# Reshaping a nanobody interface against a DUF551 domain-containing protein

An aspartate on a loop of the target, a DUF551 domain-containing protein, sat at the center of a web of hydrogen bonds from the starting nanobody's CDR1. Nearby lay an aromatic patch and several lysines. All structures and outcomes here came from prediction, and no affinity was measured.

Target sequence: MENRWIPVSEKMPEERDSMFAKFKGTSKWKEAMFEKISKDVLVTILFKQSLFVQSAHTVDGKWKNDLLKLGGKVVAWMPLPEPYKEK

Starting nanobody: QVQLVESGGGLVQPGRSLRLSCAASGYISSSSTMAWYRQAPGKQRELVASIFDTGFTFYADSVKGRFTISRDNGKNTVYLQMNSLKPEDTAVYYCNVPSYDYWGQGTQVTVSS

In silico complex, binder last:
């Protein structure tokens, strides 16, 4: 199947339980923990009116990427391609 | 896809220390959580320690006060300082970035008299 850019307004990446999910709702839960996490995906980030392609992932429905710390915004994503394989 | 390579394991006597390193083949975002796991023979892989993007850390009860996780973002490296080692710490140790779909070979730590 060919990958296409997916606007974040249409769909967010699929998330799975993190290694901390089993602690949710218990006394072992800490503020820094998270319940759900996605795999890394390609993202288009809008930063200072320019578009950049990088990788990122989501944690509990929120994007994580260093450029977002500087005011960037993820506008679209798609699955990472498989790596090139020599024969 | 970034590969992770663990090193620093070995055979040591109880009470001694080891420092494990995890080197990445490429850039690891400072927004990524990193973790150490271990797996002893006949047991399931268990979370040992993690360091969050905020700098906070988490430790399994069995290692609190003895193990310290740290990261050096400039070198794409995560460390596990293991002090006061006990025979029950014997395991293969793996580093992992939860958003990656990759597990390396690990590094063997054996604590024996």
């Amino acid at each position: 199947m060919e990958n296409r850019w997916i606007p974040v307004s249409e769909k967010m990446p699929e998330e799975r339980d993190s290694m901390f999910a089993k602690f949710k709702g218990t006394s072992k839960w800490k503020e820094a923990m998270f319940e759900k996490i996605s795999k890394d995906v390609l993202v288009t980030i809008l930063f200072k009116q320019s578009l950049f392609v990088q990788s990122a992932h989501t944690v509990d429905g929120k994007w994580k990427n260093d450029l977002l710390k500087l005011g960037g915004k993820v506008v679209a994503w798609m699955p990472l391609p498989e790596p090139y394989k020599e024969k | 896809q970034v590969q992770l390579v663990e090193s620093g394991g070995g055979l040591v006597q109880p009470g001694r220390s080891l420092r494990l390193s995890c080197a990445a083949s490429g850039y690891i975002s400072s927004s990524s959580t990193m973790a150490w796991y271990r797996q002893a023979p006949g047991k399931q892989r268990e979370l040992v320690a993690s360091i969050f993007d905020t700098g906070f850390t988490f430790y399994a009860d069995s290692v609190k006060g003895r193990f310290t996780i740290s990261r050096d973002n400039g070198k794409n490296t995560v460390y596990l300082q293991m002090n006061s080692l006990k025979p029950e710490d014997t395991a293969v140790y793996y580093c992992n970035v939860p958003s990656y779909d990759y597990w390396g070979q690990g590094t063997q730590v054996t604590v024996s008299s």

Numbering is sequential along each chain and follows no antibody scheme. Target residues are marked as such, and all others belong to the nanobody. Each candidate was compared with the baseline, the best design up to that point.

## CDR1 and the aromatic patch

The first candidate was Y27->W/F58->L. Y27 had hydrogen-bonded to that aspartate, target D66, while F58 in CDR2 lay against target F20, F23 and M33. Predicted affinity fell. W27 only grazed target S55, and L58 met target K30 and M33, away from the rings. Losing either the hydroxyl or the aromatic packing could have been responsible.

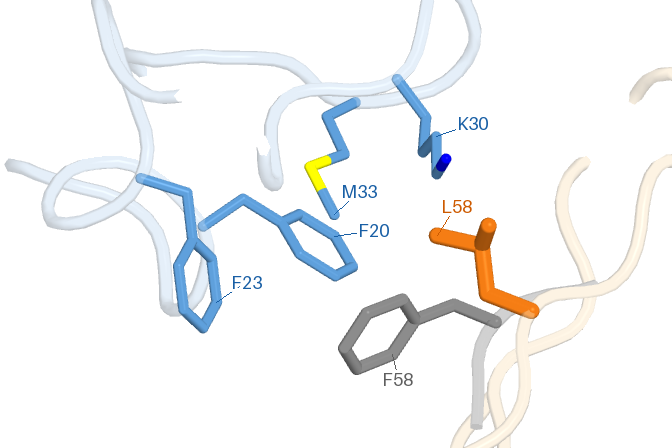
F58->L beside target F20, F23, K30 and M33, with the old side chain gray, the new one orange and the target's residues blue. Only one of the repeated predictions is pictured each time, with dashes for its possible hydrogen bonds; a bond that most other predictions lack is treated as absent in the text.

S29->T/T33->N altered CDR1, where S29 bonded to target D66 and T33 rested on target F34. The calculation strongly disfavored the pair and yielded no reliable binding geometry. Asparagine may have suited the phenyl ring less well than threonine, which offers a methyl group.

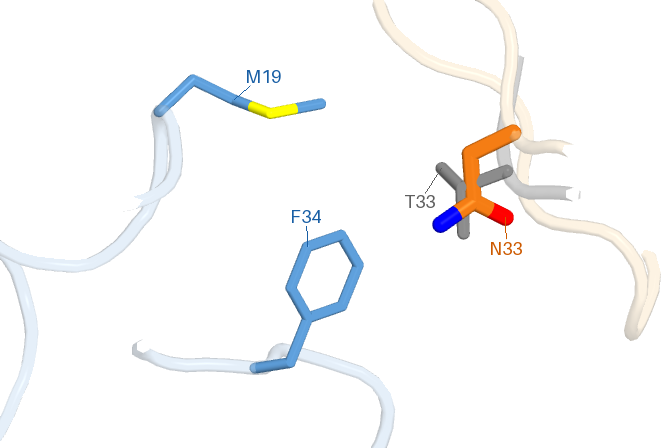
T33->N near target M19 and F34.

## The CDR2 face and CDR3

In F52->R/Y100->M, the outgoing phenylalanine had touched target F20, A32, M33 and F34, and the CDR3 tyrosine had leaned on target D40. Predicted affinity rose, and this became the baseline. R52 stayed against target F34 and hydrogen-bonded to the backbone of target A32, while M100 scarcely reached target D40. The new bond may have outweighed repulsion from nearby target K64, though neither mutation was tested alone.

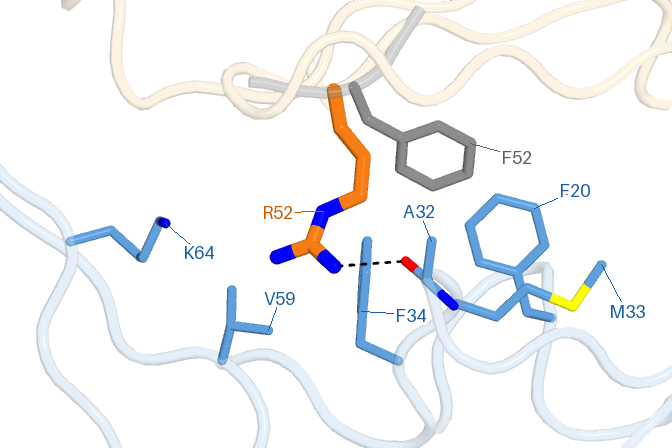
F52->R among target F20, A32, F34 and K64.

S50->F/M100->R enlarged two lightly engaged residues: S50 had brushed target M19 and F20, and M100 target D40. Predicted affinity was much lower, and the nanobody could not be placed with confidence. Crowding at position 50 was one possible cause.

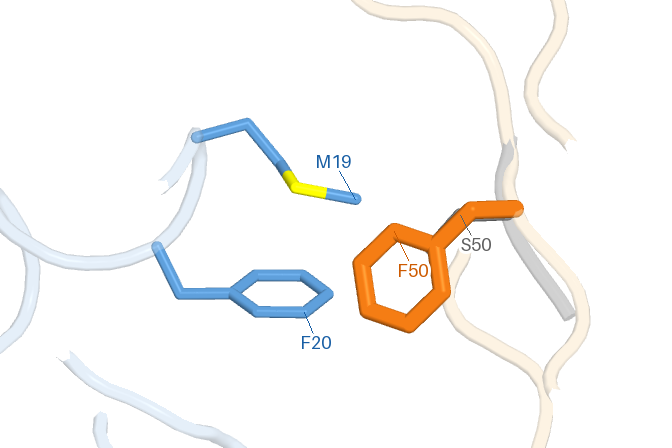
S50->F, laid onto the earlier design's pose, beside target M19 and F20.

Next came S99->L/D101->W in CDR3. S99 had touched target H57 and hydrogen-bonded to target D40, including backbone to backbone, while D101 formed a salt bridge with target K39. These mutations were predicted to destabilize the complex greatly. No dependable pose emerged, plausibly because hydrophobic groups had replaced the polar partners of charged residues.

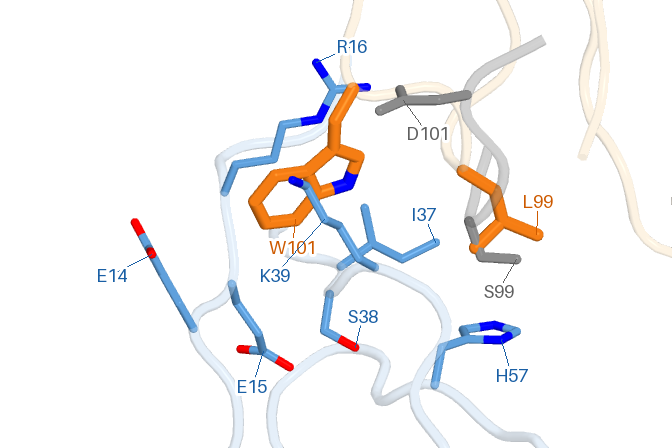
S99->L/D101->W with target R16, K39 and H57.

M34->L/P98->A replaced a CDR1 methionine with no lasting target contact and a CDR3 proline that touched target M19 and made a backbone hydrogen bond to target R16. The calculation favored this candidate, and both mutations were carried forward. A98 kept the bond but lost the packing, and L34 remained off the interface. The contacts did not explain the gain.

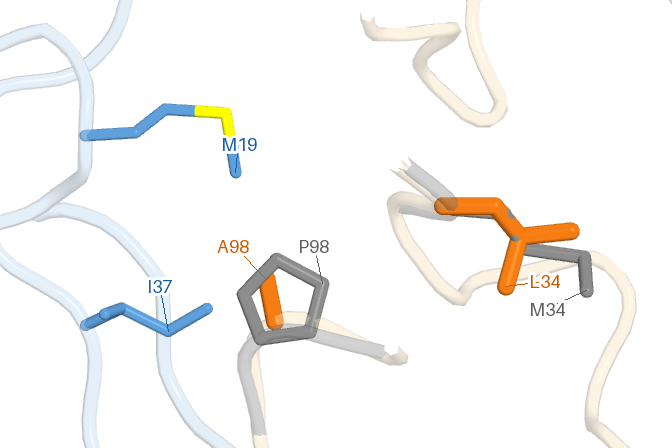
M34->L/P98->A with target M19 and I37.

T33->F/R52->F changed two residues lying against target F34, of which R52 also bonded to the backbone of target A32. Predicted affinity fell sharply. F33 reached target F34 and V59, and F52 recovered its original contacts, but F56 in CDR2 lost its hold on target F20 and M33. The added rings may have displaced a useful neighbor.

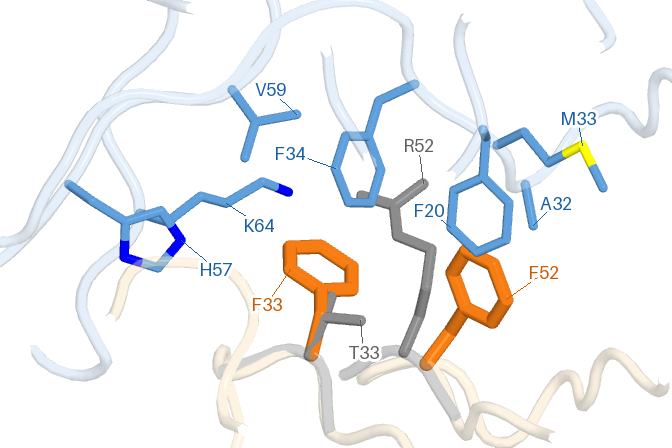
T33->F/R52->F among target F20, A32, F34 and V59.

## The acidic surface and its neighbors

S29->F/S32->R exchanged the serine bonded to target D66 and another that skimmed target H57. Predicted affinity was higher, making this the new baseline. R32 formed a salt bridge with target D40 and a hydrogen bond with target S55, and Y27 switched from target D66 to target D40. F29 found no steady partner, and S31 lost some contacts. The new charge pair seemed the likeliest benefit, although its effect was not isolated.

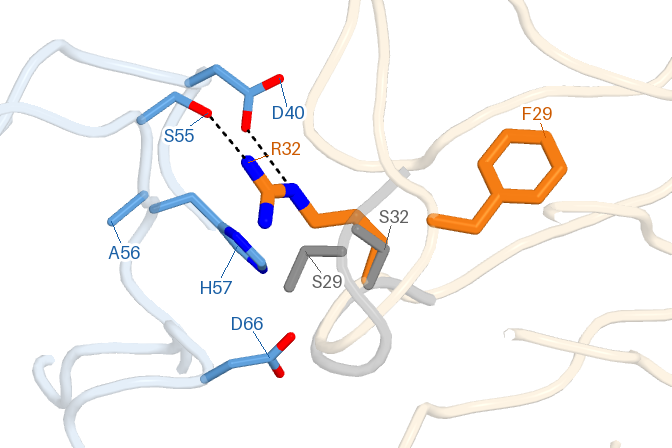
S29->F/S32->R near target D40, S55, H57 and D66.

## Around target M19 and F34

Before S50->D/R52->L, S50 rested on target M19 and R52 engaged target A32 and F34. This combination was heavily disfavored by the calculation. D50 lay against target M19 and F20, L52 met target F20 and F34, and F56 lost target F20. A carboxylate among nonpolar groups was probably costly, and leucine could not supply arginine's hydrogen bond.

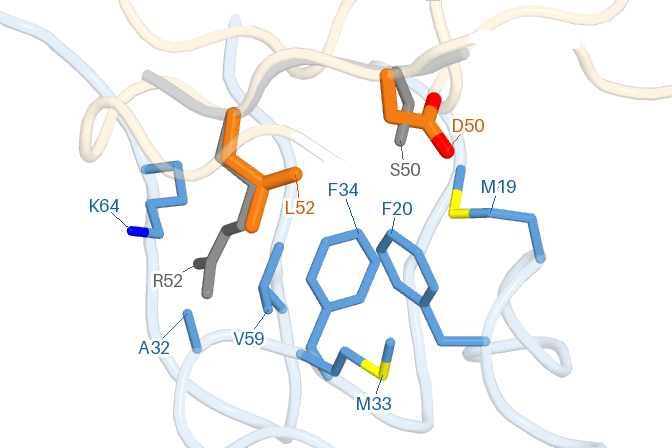
S50->D/R52->L beside target M19, F20, A32 and F34.

D53->N/F58->A involved CDR2's salt bridge to target K64 and its ring against target F20, F23 and M33. Predicted affinity dropped steeply, with no trustworthy pose to inspect. Removing a charge and a broad hydrophobic surface together presumably left too little to anchor the loop.

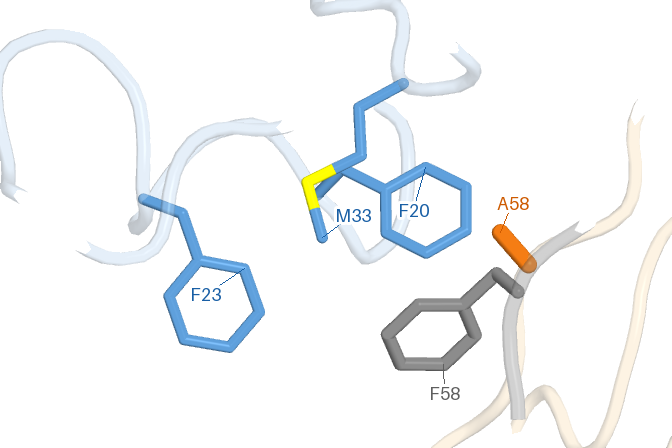
F58->A facing target F20, F23 and M33.

For T33->I/D101->N, the existing contacts were T33 on target F34 and D101 in salt bridges with target R16 and K39. The result was a far lower predicted affinity. I33 still met target F34, but N101 only brushed target R16, and S50 left target M19. This suggested that the missing negative charge mattered.

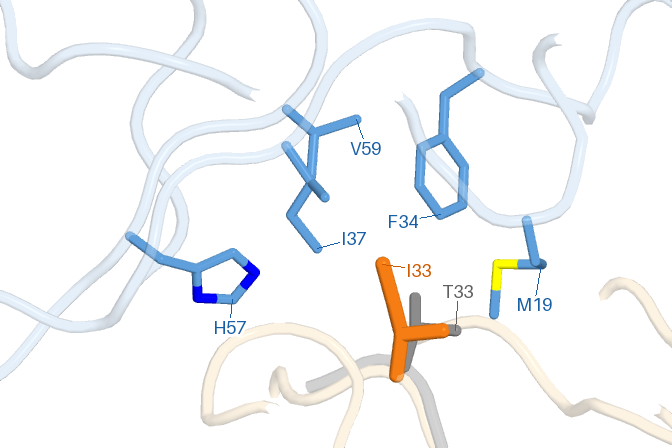
T33->I with target M19, F34 and V59.

Y27->F/F56->W swapped aromatics. Y27 had touched and hydrogen-bonded to target D40, while F56 covered target F20, K30, A32 and M33. Marked destabilization of the complex was predicted. W56 kept the same partners, whereas F27 had no lasting contact. The tyrosine hydroxyl was probably important, though tryptophan's bulk may also have hurt.

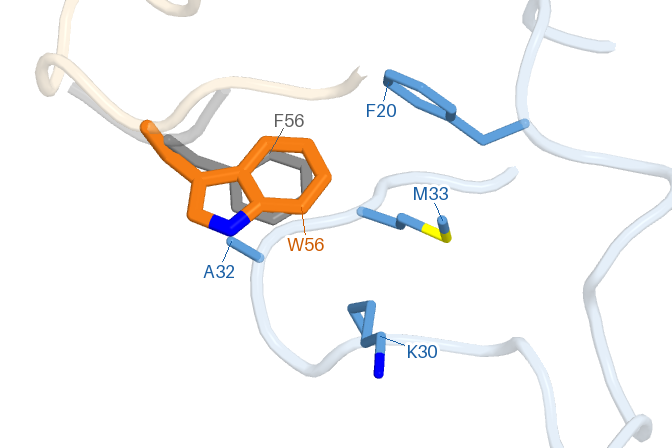
F56->W against target F20, K30, A32 and M33.

## The polar contacts of CDR1 and CDR3

S99->E/D101->R altered the serine at target D40 and H57 and the aspartate paired with target R16 and K39. Predicted affinity fell by a wide margin. E99 touched target I37 and bonded to target H57 but lost target D40, and R101 made no steady contact. Each new charge was likely repelled by the old residue's charged partners.

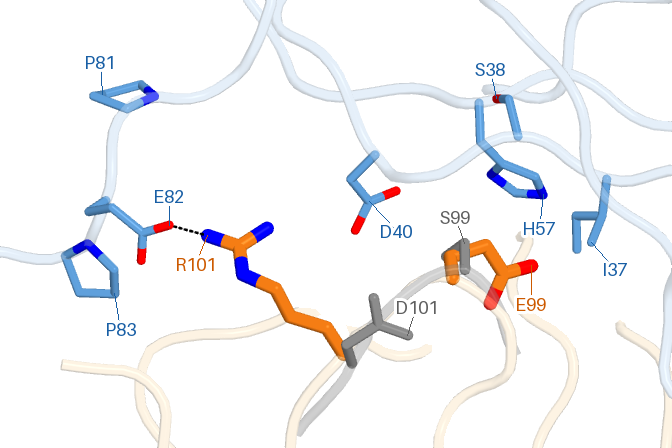
S99->E/D101->R with target I37, D40 and H57.

In S31->R/R32->D, the original S31 had touched target N65 and bonded to target D66, while R32 held target D40 and S55. The calculation weighed strongly against this candidate. R31 gained a salt bridge to target D66 but sat close to target K64 and K69. D32 merely rested on target H57, and S99 lost a hydrogen bond to target D40. The new ion pair apparently could not offset the lost one and the neighboring like charges.

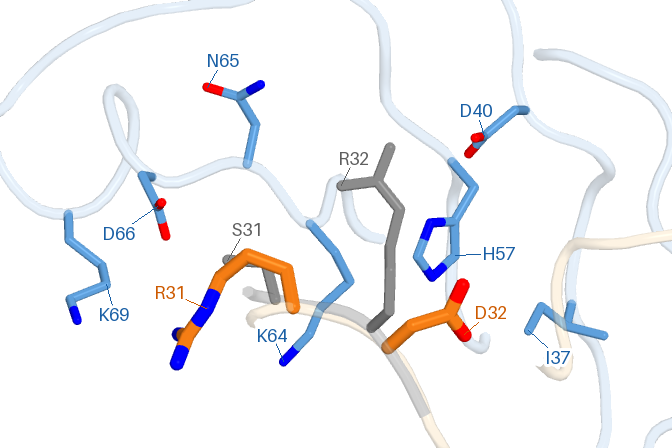
S31->R/R32->D among target D40, H57, K64, D66 and K69.

F56->I/S99->R replaced the ring spanning target F20, K30, A32 and M33, along with the serine bonded to target D40. Predicted affinity was far lower. I56 reached only target E31 and A32, and R99 lay along target S38 and K39 without serine's bonds. A complementary charge seemed no substitute for a close fit to target D40, though the reduced packing may have contributed too.

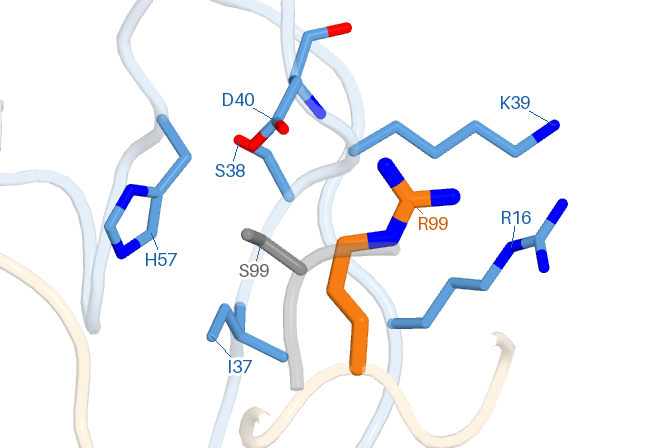
S99->R near target S38, K39, D40 and H57.

A98->D/S99->T changed adjacent residues that hydrogen-bonded to target R16 and D40, respectively. Predicted affinity declined. Both kept those bonds and added contact with target I37, while S31 lost target N65. The contacts offered no clear cause, but threonine's hydroxyl may explain why the drop was smaller than in other candidates mutated at position 99.

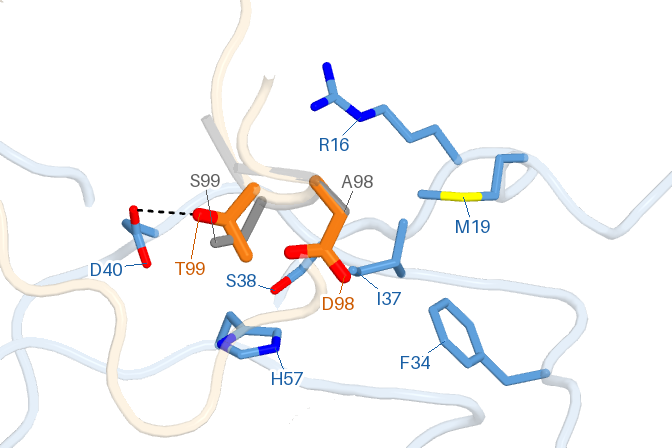
A98->D/S99->T beside target R16, I37, D40 and H57.

## Target K64 and its surroundings

R32->G/D53->N addressed two salt bridges, from R32 to target D40 and from D53 to target K64. The complex was predicted to be much less stable. G32 hardly touched target H57, N53 had no steady partner, and Y27 also let go of target D40. R32 may therefore have helped position the tyrosine as well as supplying a charge.

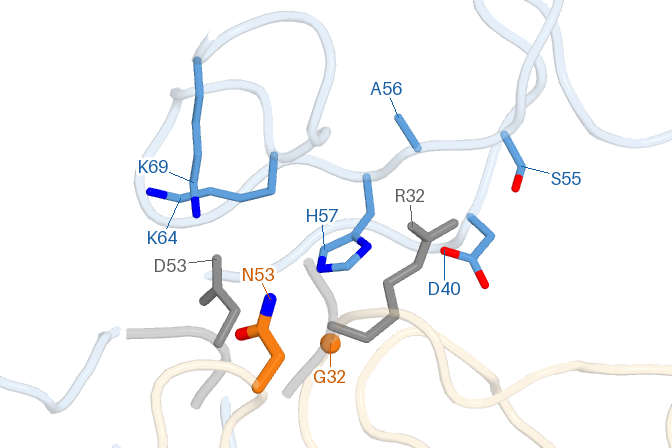
R32->G/D53->N with target D40, S55, H57 and K64.

S50->W/R52->F put rings where serine had met target M19 and arginine had engaged target A32 and F34. Predicted affinity fell greatly, and the binding geometry was uncertain. As with phenylalanine at position 50, there may have been too little room.

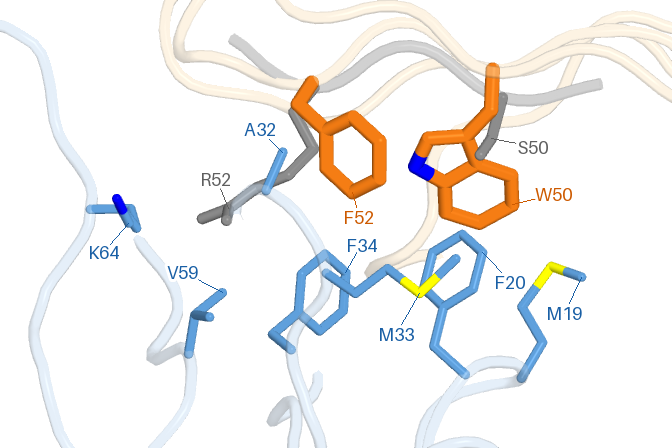
S50->W/R52->F among target M19, F20, A32 and F34.

## The whole interface

The best design was the baseline established by S29->F/S32->R, which also carried F52->R/Y100->M and M34->L/P98->A. Its predicted affinity was far higher than that of the starting nanobody, and its interface was modelled with confidence.

Final nanobody: QVQLVESGGGLVQPGRSLRLSCAASGYIFSSRTLAWYRQAPGKQRELVASIRDTGFTFYADSVKGRFTISRDNGKNTVYLQMNSLKPEDTAVYYCNVASMDYWGQGTQVTVSS

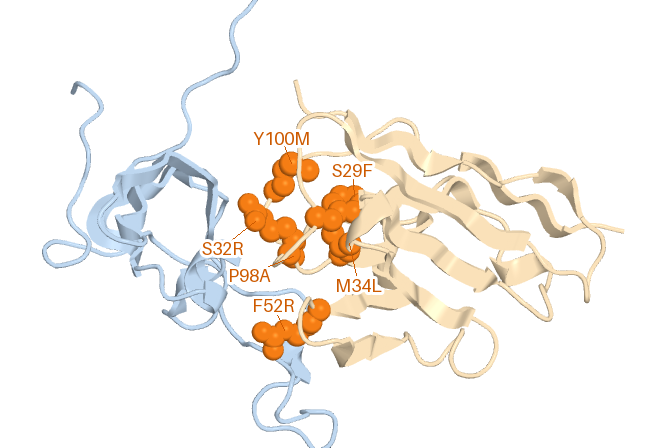
The final complex, with the target pale blue, the nanobody pale orange and side chains that differ from the start as orange spheres.

Because mutations came in pairs, preferences at single positions remain inferences. The predictions favored surrounding target D40 with an arginine at 32, a tyrosine hydroxyl at 27 and a small serine at 99, while S30 and S31 bonded to target D66. They also favored acidic residues opposite the basic ones: D53 at target K64 and D101 at target R16 and K39.

On the aromatic patch, the calculation preferred phenylalanines at 56 and 58, a compact threonine at 33, and an arginine at 52 that could both pack and bond to the target's backbone. It disfavored candidates that put bulk or charge at 50, enlarged 99, or neutralized or reversed the salt bridges.